# Nanobody substitutions at a mixed surface of a bacterial head-tail adaptor protein

The site on this bacterial head-tail adaptor protein posed a problem of mixed chemistry. Its strands and loops placed aliphatic and aromatic side chains beside arginines and amides, so a binder had to cover nonpolar surface without leaving polar groups unpaired. All structures and changes in binding described here were computed, not measured.

Target: MYYLRPGNLYKDFVIEPLMAEKSTTGRAATKYDTESRQLLRGVLSDASPEVIERFSQNAHPVTHQIVQRGKPKAKDGDRLILENRAYYVEGVDPLGNLGLYTLYYVQQREDTHNGN

Starting nanobody: QVQLVESGGGLVQAGGSLRLSCAASGLTLSTVISGWFRQAPGKEREFVAAILPVGVLLYADSVKGRFTISRDNSKNTQYLQMNSLKPEDTAVYYCAATYVLGEFGPEDFDYWGQGTQVTVSS

Modelled complex:
């Protein structure tokens, strides 16, 4: 059986981990490791109505879901970069411990990564 | 033992709509990855849409915004609502299912229906 290239669905997201920083001025600052080269191979989908409702009480509404094969490669608070778009991880569901796939609940924001 | 039975195909004018159904027996659609593939004459069978057990919906770029996949768990049936149909949507449409997330190619799905013809005329 021949194998079709799956590039139409799977995309390579760059994982930019949330960095823990101690503020010397008492101000909280959110920083990301923008030199990360770690990739998350995932399929991007619009958030379902059920997901939108589930996260409707959060400070950061969910706009999309990302499906990754296997165990989680990213955690809450990380951001995932695809081209000029940033997807902020608001929740991670490893769907039990079977290791079949991981579901990320993400918010797309209009911040321009690198200004490109 | 597992059966996937498609219905709802037919002839339709460009710009029209069709709704395909796939009734399943021998497996429970809410526990599998299920979806639709299509094969036009002289072309490879290609992914159209899928729904995951947790309700995530996935679409090929060529149908996004025009097609909607859904599942009715009480009837163990999935549907493909096809709107704004184009002549290039003409194909045999196949219902498919699998327990394991792969690359969404035909080789990644274990169970198949016999197919239903969709023909879109100008």
């Amino acid at each position: 059986m021949y194998y079709l290239r799956p590039g139409n669905l799977y995309k390579d997201f760059v994982i930019e981990p949330l960095m823990a920083e101690k503020s010397t001025t008492g101000r909280a600052a959110t920083k990301y490791d923008t030199e990360s080269r770690q990739l998350l191979r995932g399929v991007l989908s619009d958030a379902s109505p059920e997901v939108i409702e589930r996260f409707s009480q959060n400070a950061h509404p969910v706009t999309h879901q990302i499906v990754q094969r296997g165990k989680p490669k990213a955690k809450d608070g990380d951001r995932l970069i695809l081209e000029n778009r940033a997807y902020y991880v608001e929740g991670v569901d490893p769907l039990g411990n079977l290791g079949l796939y991981t579901l990320y609940y993400v918010q797309q924001r209009e911040d321009t990564h690198n200004g490109n | 033992q597992v059966q996937l039975v498609e219905s709802g195909g037919g002839l339709v004018q460009a710009g029209g709509s069709l709704r395909l159904s796939c009734a399943a027996s021998g497996l429970t659609l809410s526990t599998v990855i299920s979806g639709w593939f299509r094969q036009a004459p002289g072309k490879e069978r290609e992914f159209v849409a899928a729904i995951l057990p947790v309700g995530v919906l996935l679409y090929a770029d060529s149908v996004k915004g025009r097609f909607t996949i859904s599942r009715d768990n009480s009837k163990n049936t999935q549907y493909l609502q096809m709107n704004s149909l184009k002549p290039e949507d003409t194909a045999v449409y196949y219902c498919a299912a699998t327990y394991v997330l792969g690359e969404f190619g035909p080789e990644d799905f274990d169970y198949w229906g016999q197919g239903t013809q969709v023909t879109v005329s100008s």

Residues are numbered sequentially along each chain, without an antibody numbering scheme. Every substitution was made in the nanobody and compared with the baseline, the best design up to that point.

## L52Y, L57K and Y59F

Together, L52Y, L57K and Y59F seemed to diminish predicted affinity sharply. In the baseline's CDR2, L52 lay against target V67 and Y101, L57 made a backbone hydrogen bond to target S45, and Y59 grazed target L9. The variant could not be placed reliably. Tyrosine may have crowded the space that leucine filled, but the substitutions were not separated.

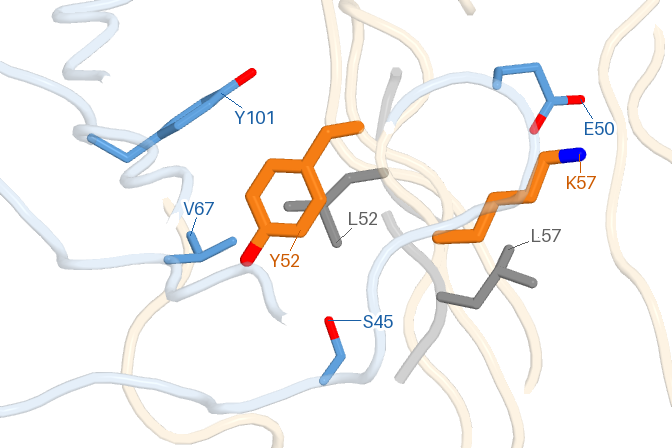
L52Y and L57K near target S45, V67 and Y101, with old side chains gray, new ones orange and target residues blue. These views use one predicted model apiece and draw its polar contacts as dashes; only those that persist from model to model count as bonds in the text.

## L101K and E107D

With L101K and E107D in CDR3, the nanobody was expected to bind less strongly. Binder L101 had rested against target R69 and Y101, with a backbone hydrogen bond to R69, while binder E107 met target Y3. The new pose was uncertain. Lysine may have put an unfavorable positive charge beside R69, and aspartate had less reach than glutamate.

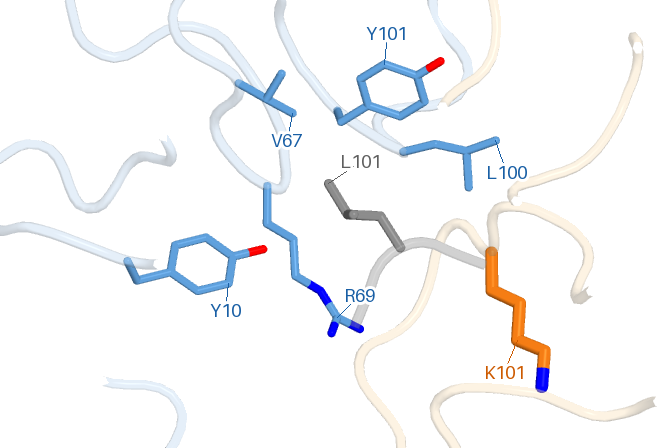
L101K, overlaid on the baseline pose, near target V67, R69 and Y101.

## L52Y, Y59G and L101R

When L52Y, Y59G and L101R were modeled, the complex was greatly destabilized. No dependable pose emerged. The design replaced both leucines that flanked target Y101 and removed the ring near target L9, so several nonpolar contacts may have suffered at once.

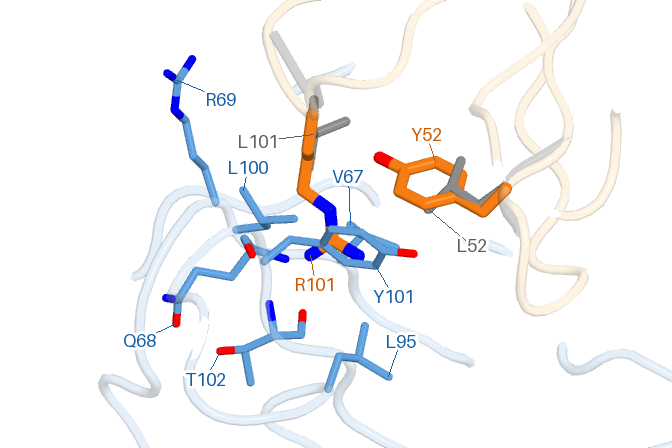
L101R and L52Y, overlaid on the baseline pose, near target V67, R69 and Y101.

## V54T and L57K

V54T with L57K lowered predicted affinity. Binder V54 had brushed target L95, Y101 and L103, and binder L57 had bonded to target S45 through its backbone. Threonine would bring a hydroxyl into largely nonpolar surroundings, although the unresolved pose left the cause open.

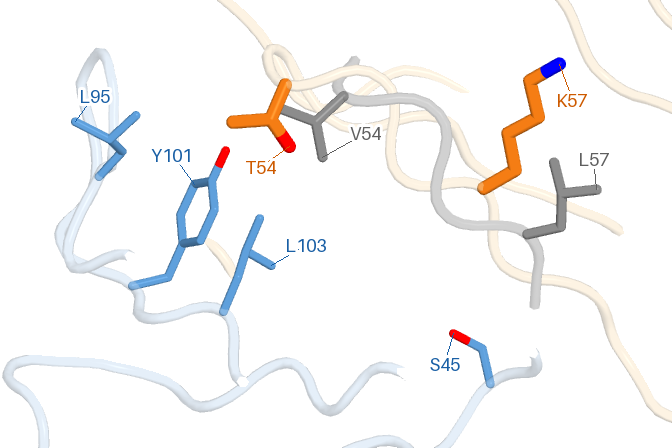
V54T and L57K near target S45, L95, Y101 and L103.

## G102N

G102N alone was predicted to make binding much weaker. This CDR3 glycine had formed a backbone hydrogen bond to target Y10, and the variant had no well-defined placement. The loop probably needed either the clearance or the backbone angles that glycine allows.

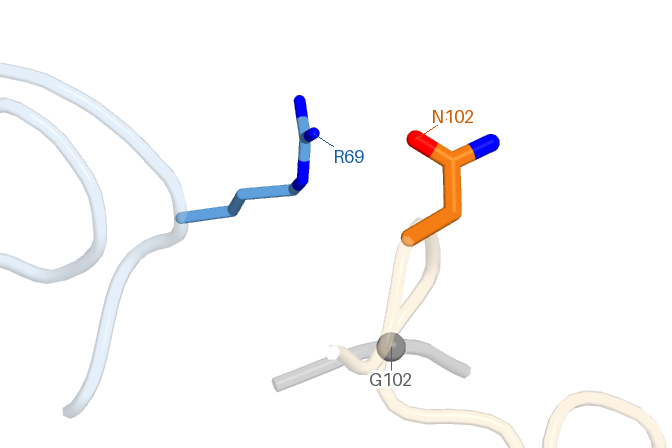
G102N beside target R69.

## L58I

When L58I was modeled, the complex was stabilized, and this design became the baseline. Both leucine and isoleucine sat against target V43, so the contacts did not explain the gain. Isoleucine branches closer to the backbone and may have fitted that surface better or favored an extended strand.

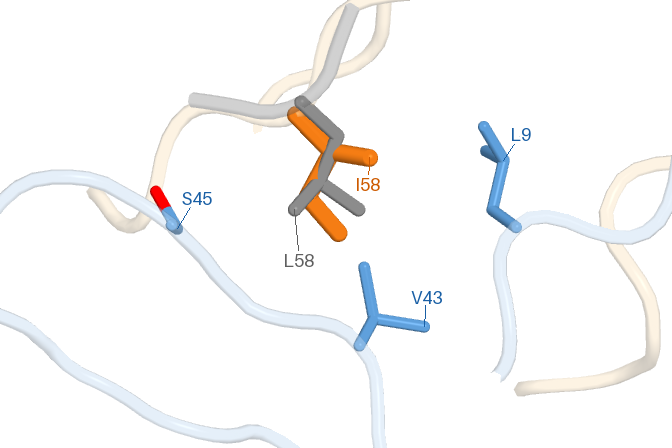
L58I near target L9, V43 and S45.

## P53L, L101Y and G102P

The combination of P53L, L101Y and G102P severely reduced predicted affinity. Binder P53 had only skimmed target Y101, whereas binder L101 contacted target R69 and Y101, and binder G102 bonded to target Y10. The variant's position was unclear. Proline has a constrained backbone and no amide hydrogen, making it a plausible liability where asparagine had also fared badly.

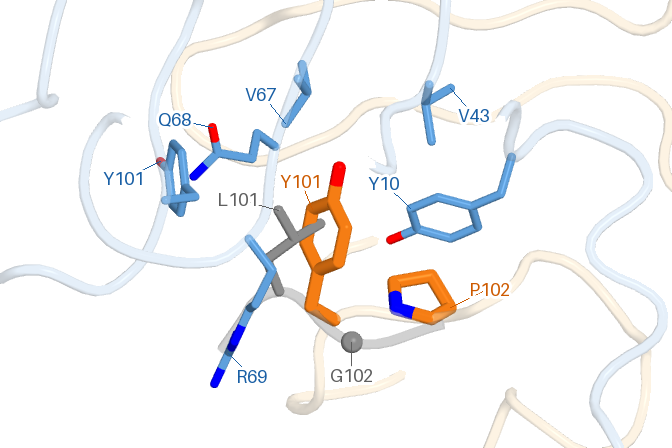
L101Y and G102P near target Y10, V67, R69 and Y101.

## L101P and E103I

With L101P and E103I, the nanobody was expected to bind far less strongly. In the baseline, binder E103 lay along target Y10 and formed salt bridges with target R41 and R69. Isoleucine could not pair with those charges, and proline may have distorted the loop where leucine had met target R69 and Y101. Without a reliable pose, neither explanation could be confirmed.

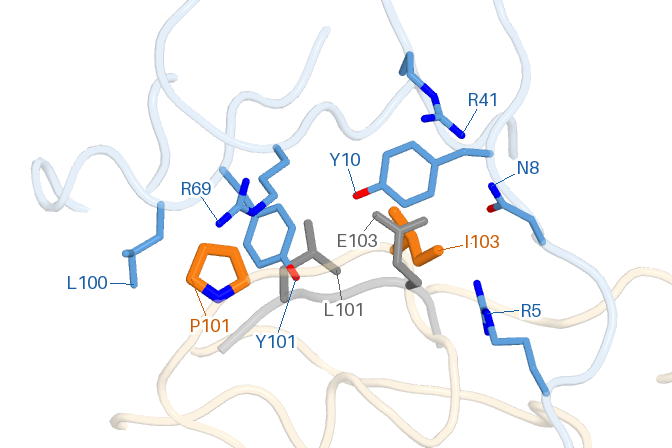
E103I and L101P near target Y10, R41, R69 and Y101.

## L52V and L101Y

When L52V and L101Y were modeled, the complex was strongly destabilized and its geometry became uncertain. Valine may have been too short to reach target V67 and Y101, and tyrosine too bulky for the space beside target R69. Either could have disrupted the enclosure of target Y101 by the two leucines.

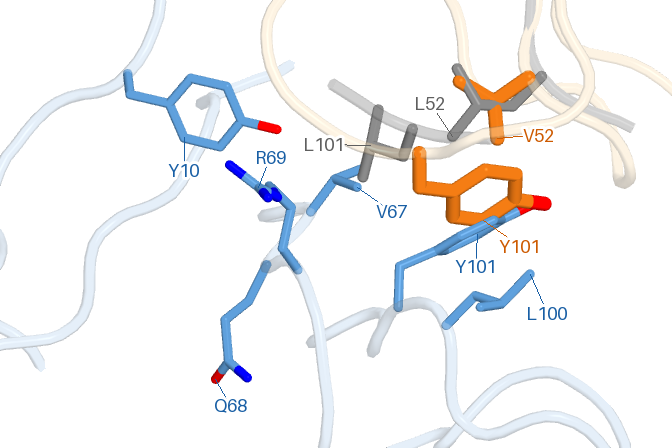
L101Y and L52V, overlaid on the baseline pose, near target V67, R69 and Y101.

## L57K and I58L

L57K with the reversion I58L seemed to diminish predicted affinity. Binder K57 kept the backbone hydrogen bond to target S45, and binder L58 still met target V43. Giving up the earlier benefit of isoleucine could account for the decline, so lysine was not shown to be harmful in itself.

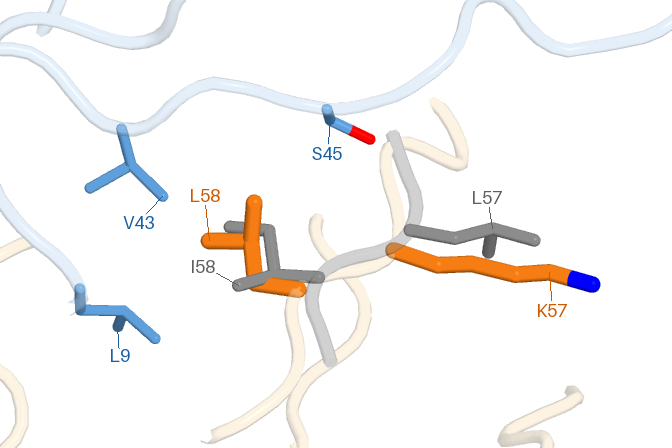
I58L and L57K near target L9, V43 and S45.

## V56I and F104Y

With V56I and F104Y, computed binding was much weaker. Binder V56 had nestled against target V67 and L103, and binder F104 against target L9 and Y10. The variant could not be positioned with confidence. An added methyl group or hydroxyl may have fitted poorly at these largely nonpolar contacts, but neither was tested alone.

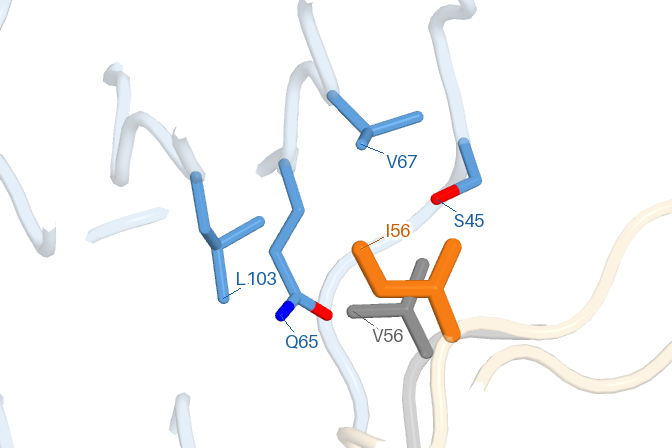
V56I near target S45, Q65, V67 and L103.

## V56H

When V56H was modeled, the stability of the complex was essentially unaffected. Histidine retained the contacts with target V67 and L103, and also lay against and hydrogen-bonded to target Q65. Binder L52, however, lost contact with target V67, which may have offset the gain. The baseline was retained.

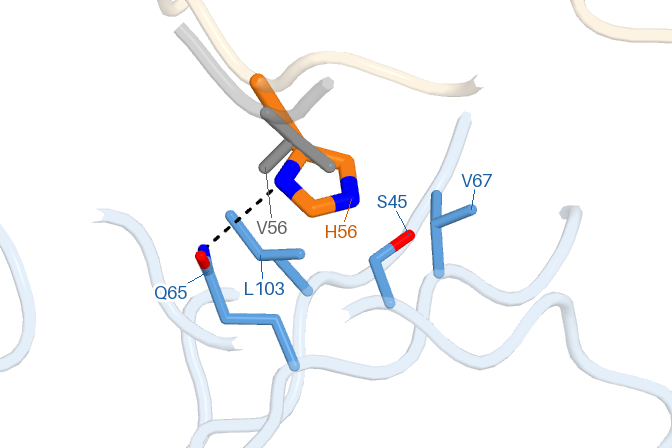
V56H near target Q65, V67 and L103.

## L57M

L57M left predicted affinity about the same and was not carried forward. Methionine preserved the hydrogen bond to target S45, as expected for an interaction made by the backbone rather than the side chain.

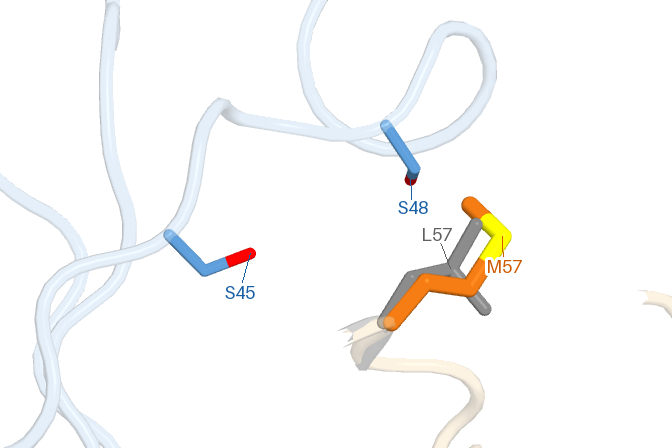
L57M near target S45 and S48.

## P53D and G105R

With P53D and G105R, the nanobody was expected to bind more strongly, and both entered the baseline. Where proline had merely grazed target Y101, aspartate lay against it and formed a hydrogen bond. Binder V54 also settled onto that tyrosine. In CDR3, R105 lightly brushed target R5, whereas glycine had made no steady contact. The contacts suggested a larger role for aspartate, although it was not isolated.

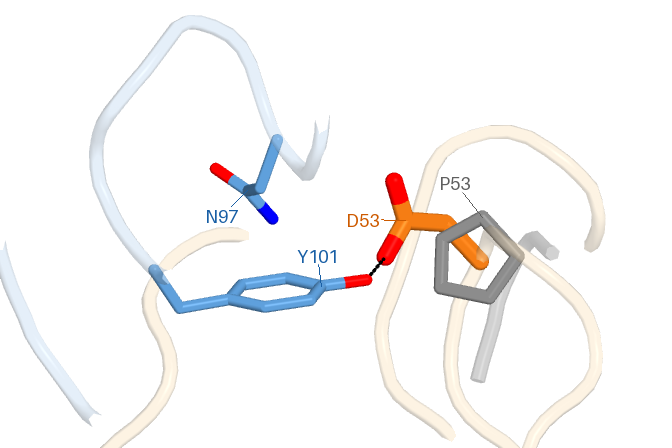
P53D near target N97 and Y101.

## V56H, Y99K and F109Y

When V56H, Y99K and F109Y were modeled, the complex was stabilized, and all three were carried forward. Binder H56 again added a hydrogen bond to target Q65 while contacting target V67 and L103. Binder K99 made a backbone hydrogen bond to target N97, which tyrosine had only skimmed. Binder L101 gained a backbone bond to the same asparagine, while binder L57 lost its bond to target S45. Neither residue at binder position 109 touched the target steadily. Because V56H had been neutral earlier, the gain may have depended on the CDR3 changes or the newer baseline.

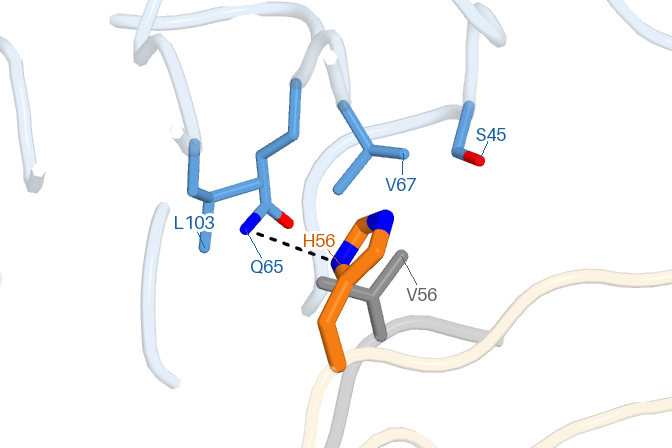
V56H near target S45, Q65, V67 and L103.

## L52V, K99L and E107Y

L52V, K99L and E107Y together caused a large fall in predicted affinity, and no trustworthy pose remained. Binder L52 had contacted target V67 and Y101, binder K99 had bonded through its backbone to target N97, and binder E107 no longer had a steady partner. Shortening L52 may again have weakened the nonpolar contact, though the other substitutions could have reshaped CDR3.

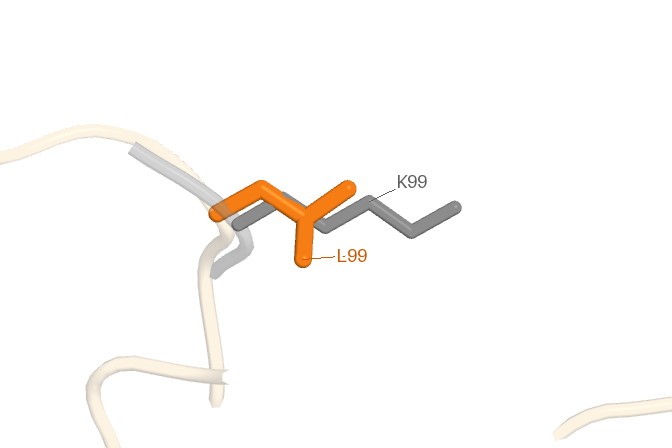
K99L, overlaid on the baseline pose, with no target residue close enough to be drawn.

## V100I

With V100I, the nanobody was expected to bind about as strongly, and the baseline was kept. Isoleucine, like valine, rested against target L100, and binder F104 gained a contact with target V43. The extra methyl group appeared to be accommodated without net benefit.

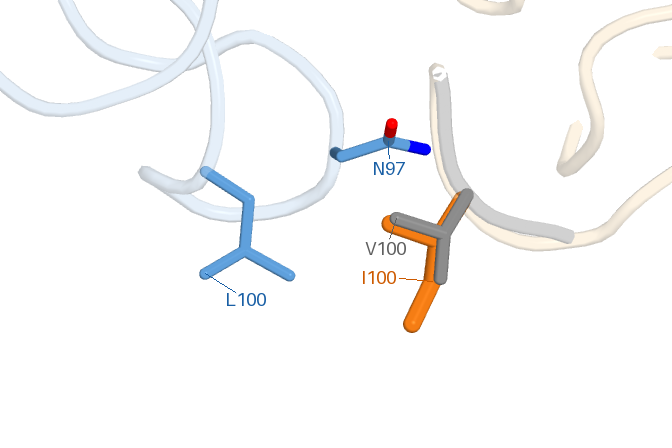
V100I near target N97 and L100.

## Final design and requirements of the site

The best design carried P53D, V56H, L58I, Y99K, G105R and F109Y. It was predicted to bind far better than the starting nanobody, with moderate confidence in the modeled interface.

Final nanobody: QVQLVESGGGLVQAGGSLRLSCAASGLTLSTVISGWFRQAPGKEREFVAAILDVGHLIYADSVKGRFTISRDNSKNTQYLQMNSLKPEDTAVYYCAATKVLGEFRPEDYDYWGQGTQVTVSS

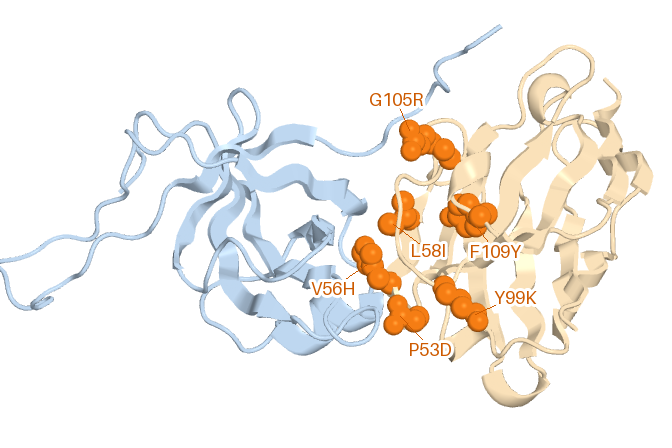
The final complex, with the target pale blue, the nanobody pale orange and side chains that differ from the start as orange spheres.

The predictions favored a nonpolar center, with binder L52 and L101 flanking target Y101, binder I58 on target V43, and binder F47 and F104 on target L9. Around it, they favored matched polar groups: binder E103 with target R41 and R69, binder D53 with target Y101 and the N97 backbone, and CDR3 backbone bonds to target Y10, R69 and N97. Binder position 56 accepted valine or histidine, position 57 leucine or methionine, and position 100 valine or isoleucine.

The clearest change to avoid was replacing binder G102. Every design that altered binder L52, L101, E103 or F104 also had much lower or lower predicted affinity, although each carried other substitutions. The predictions therefore favored preserving these residues and adding polar contacts around them.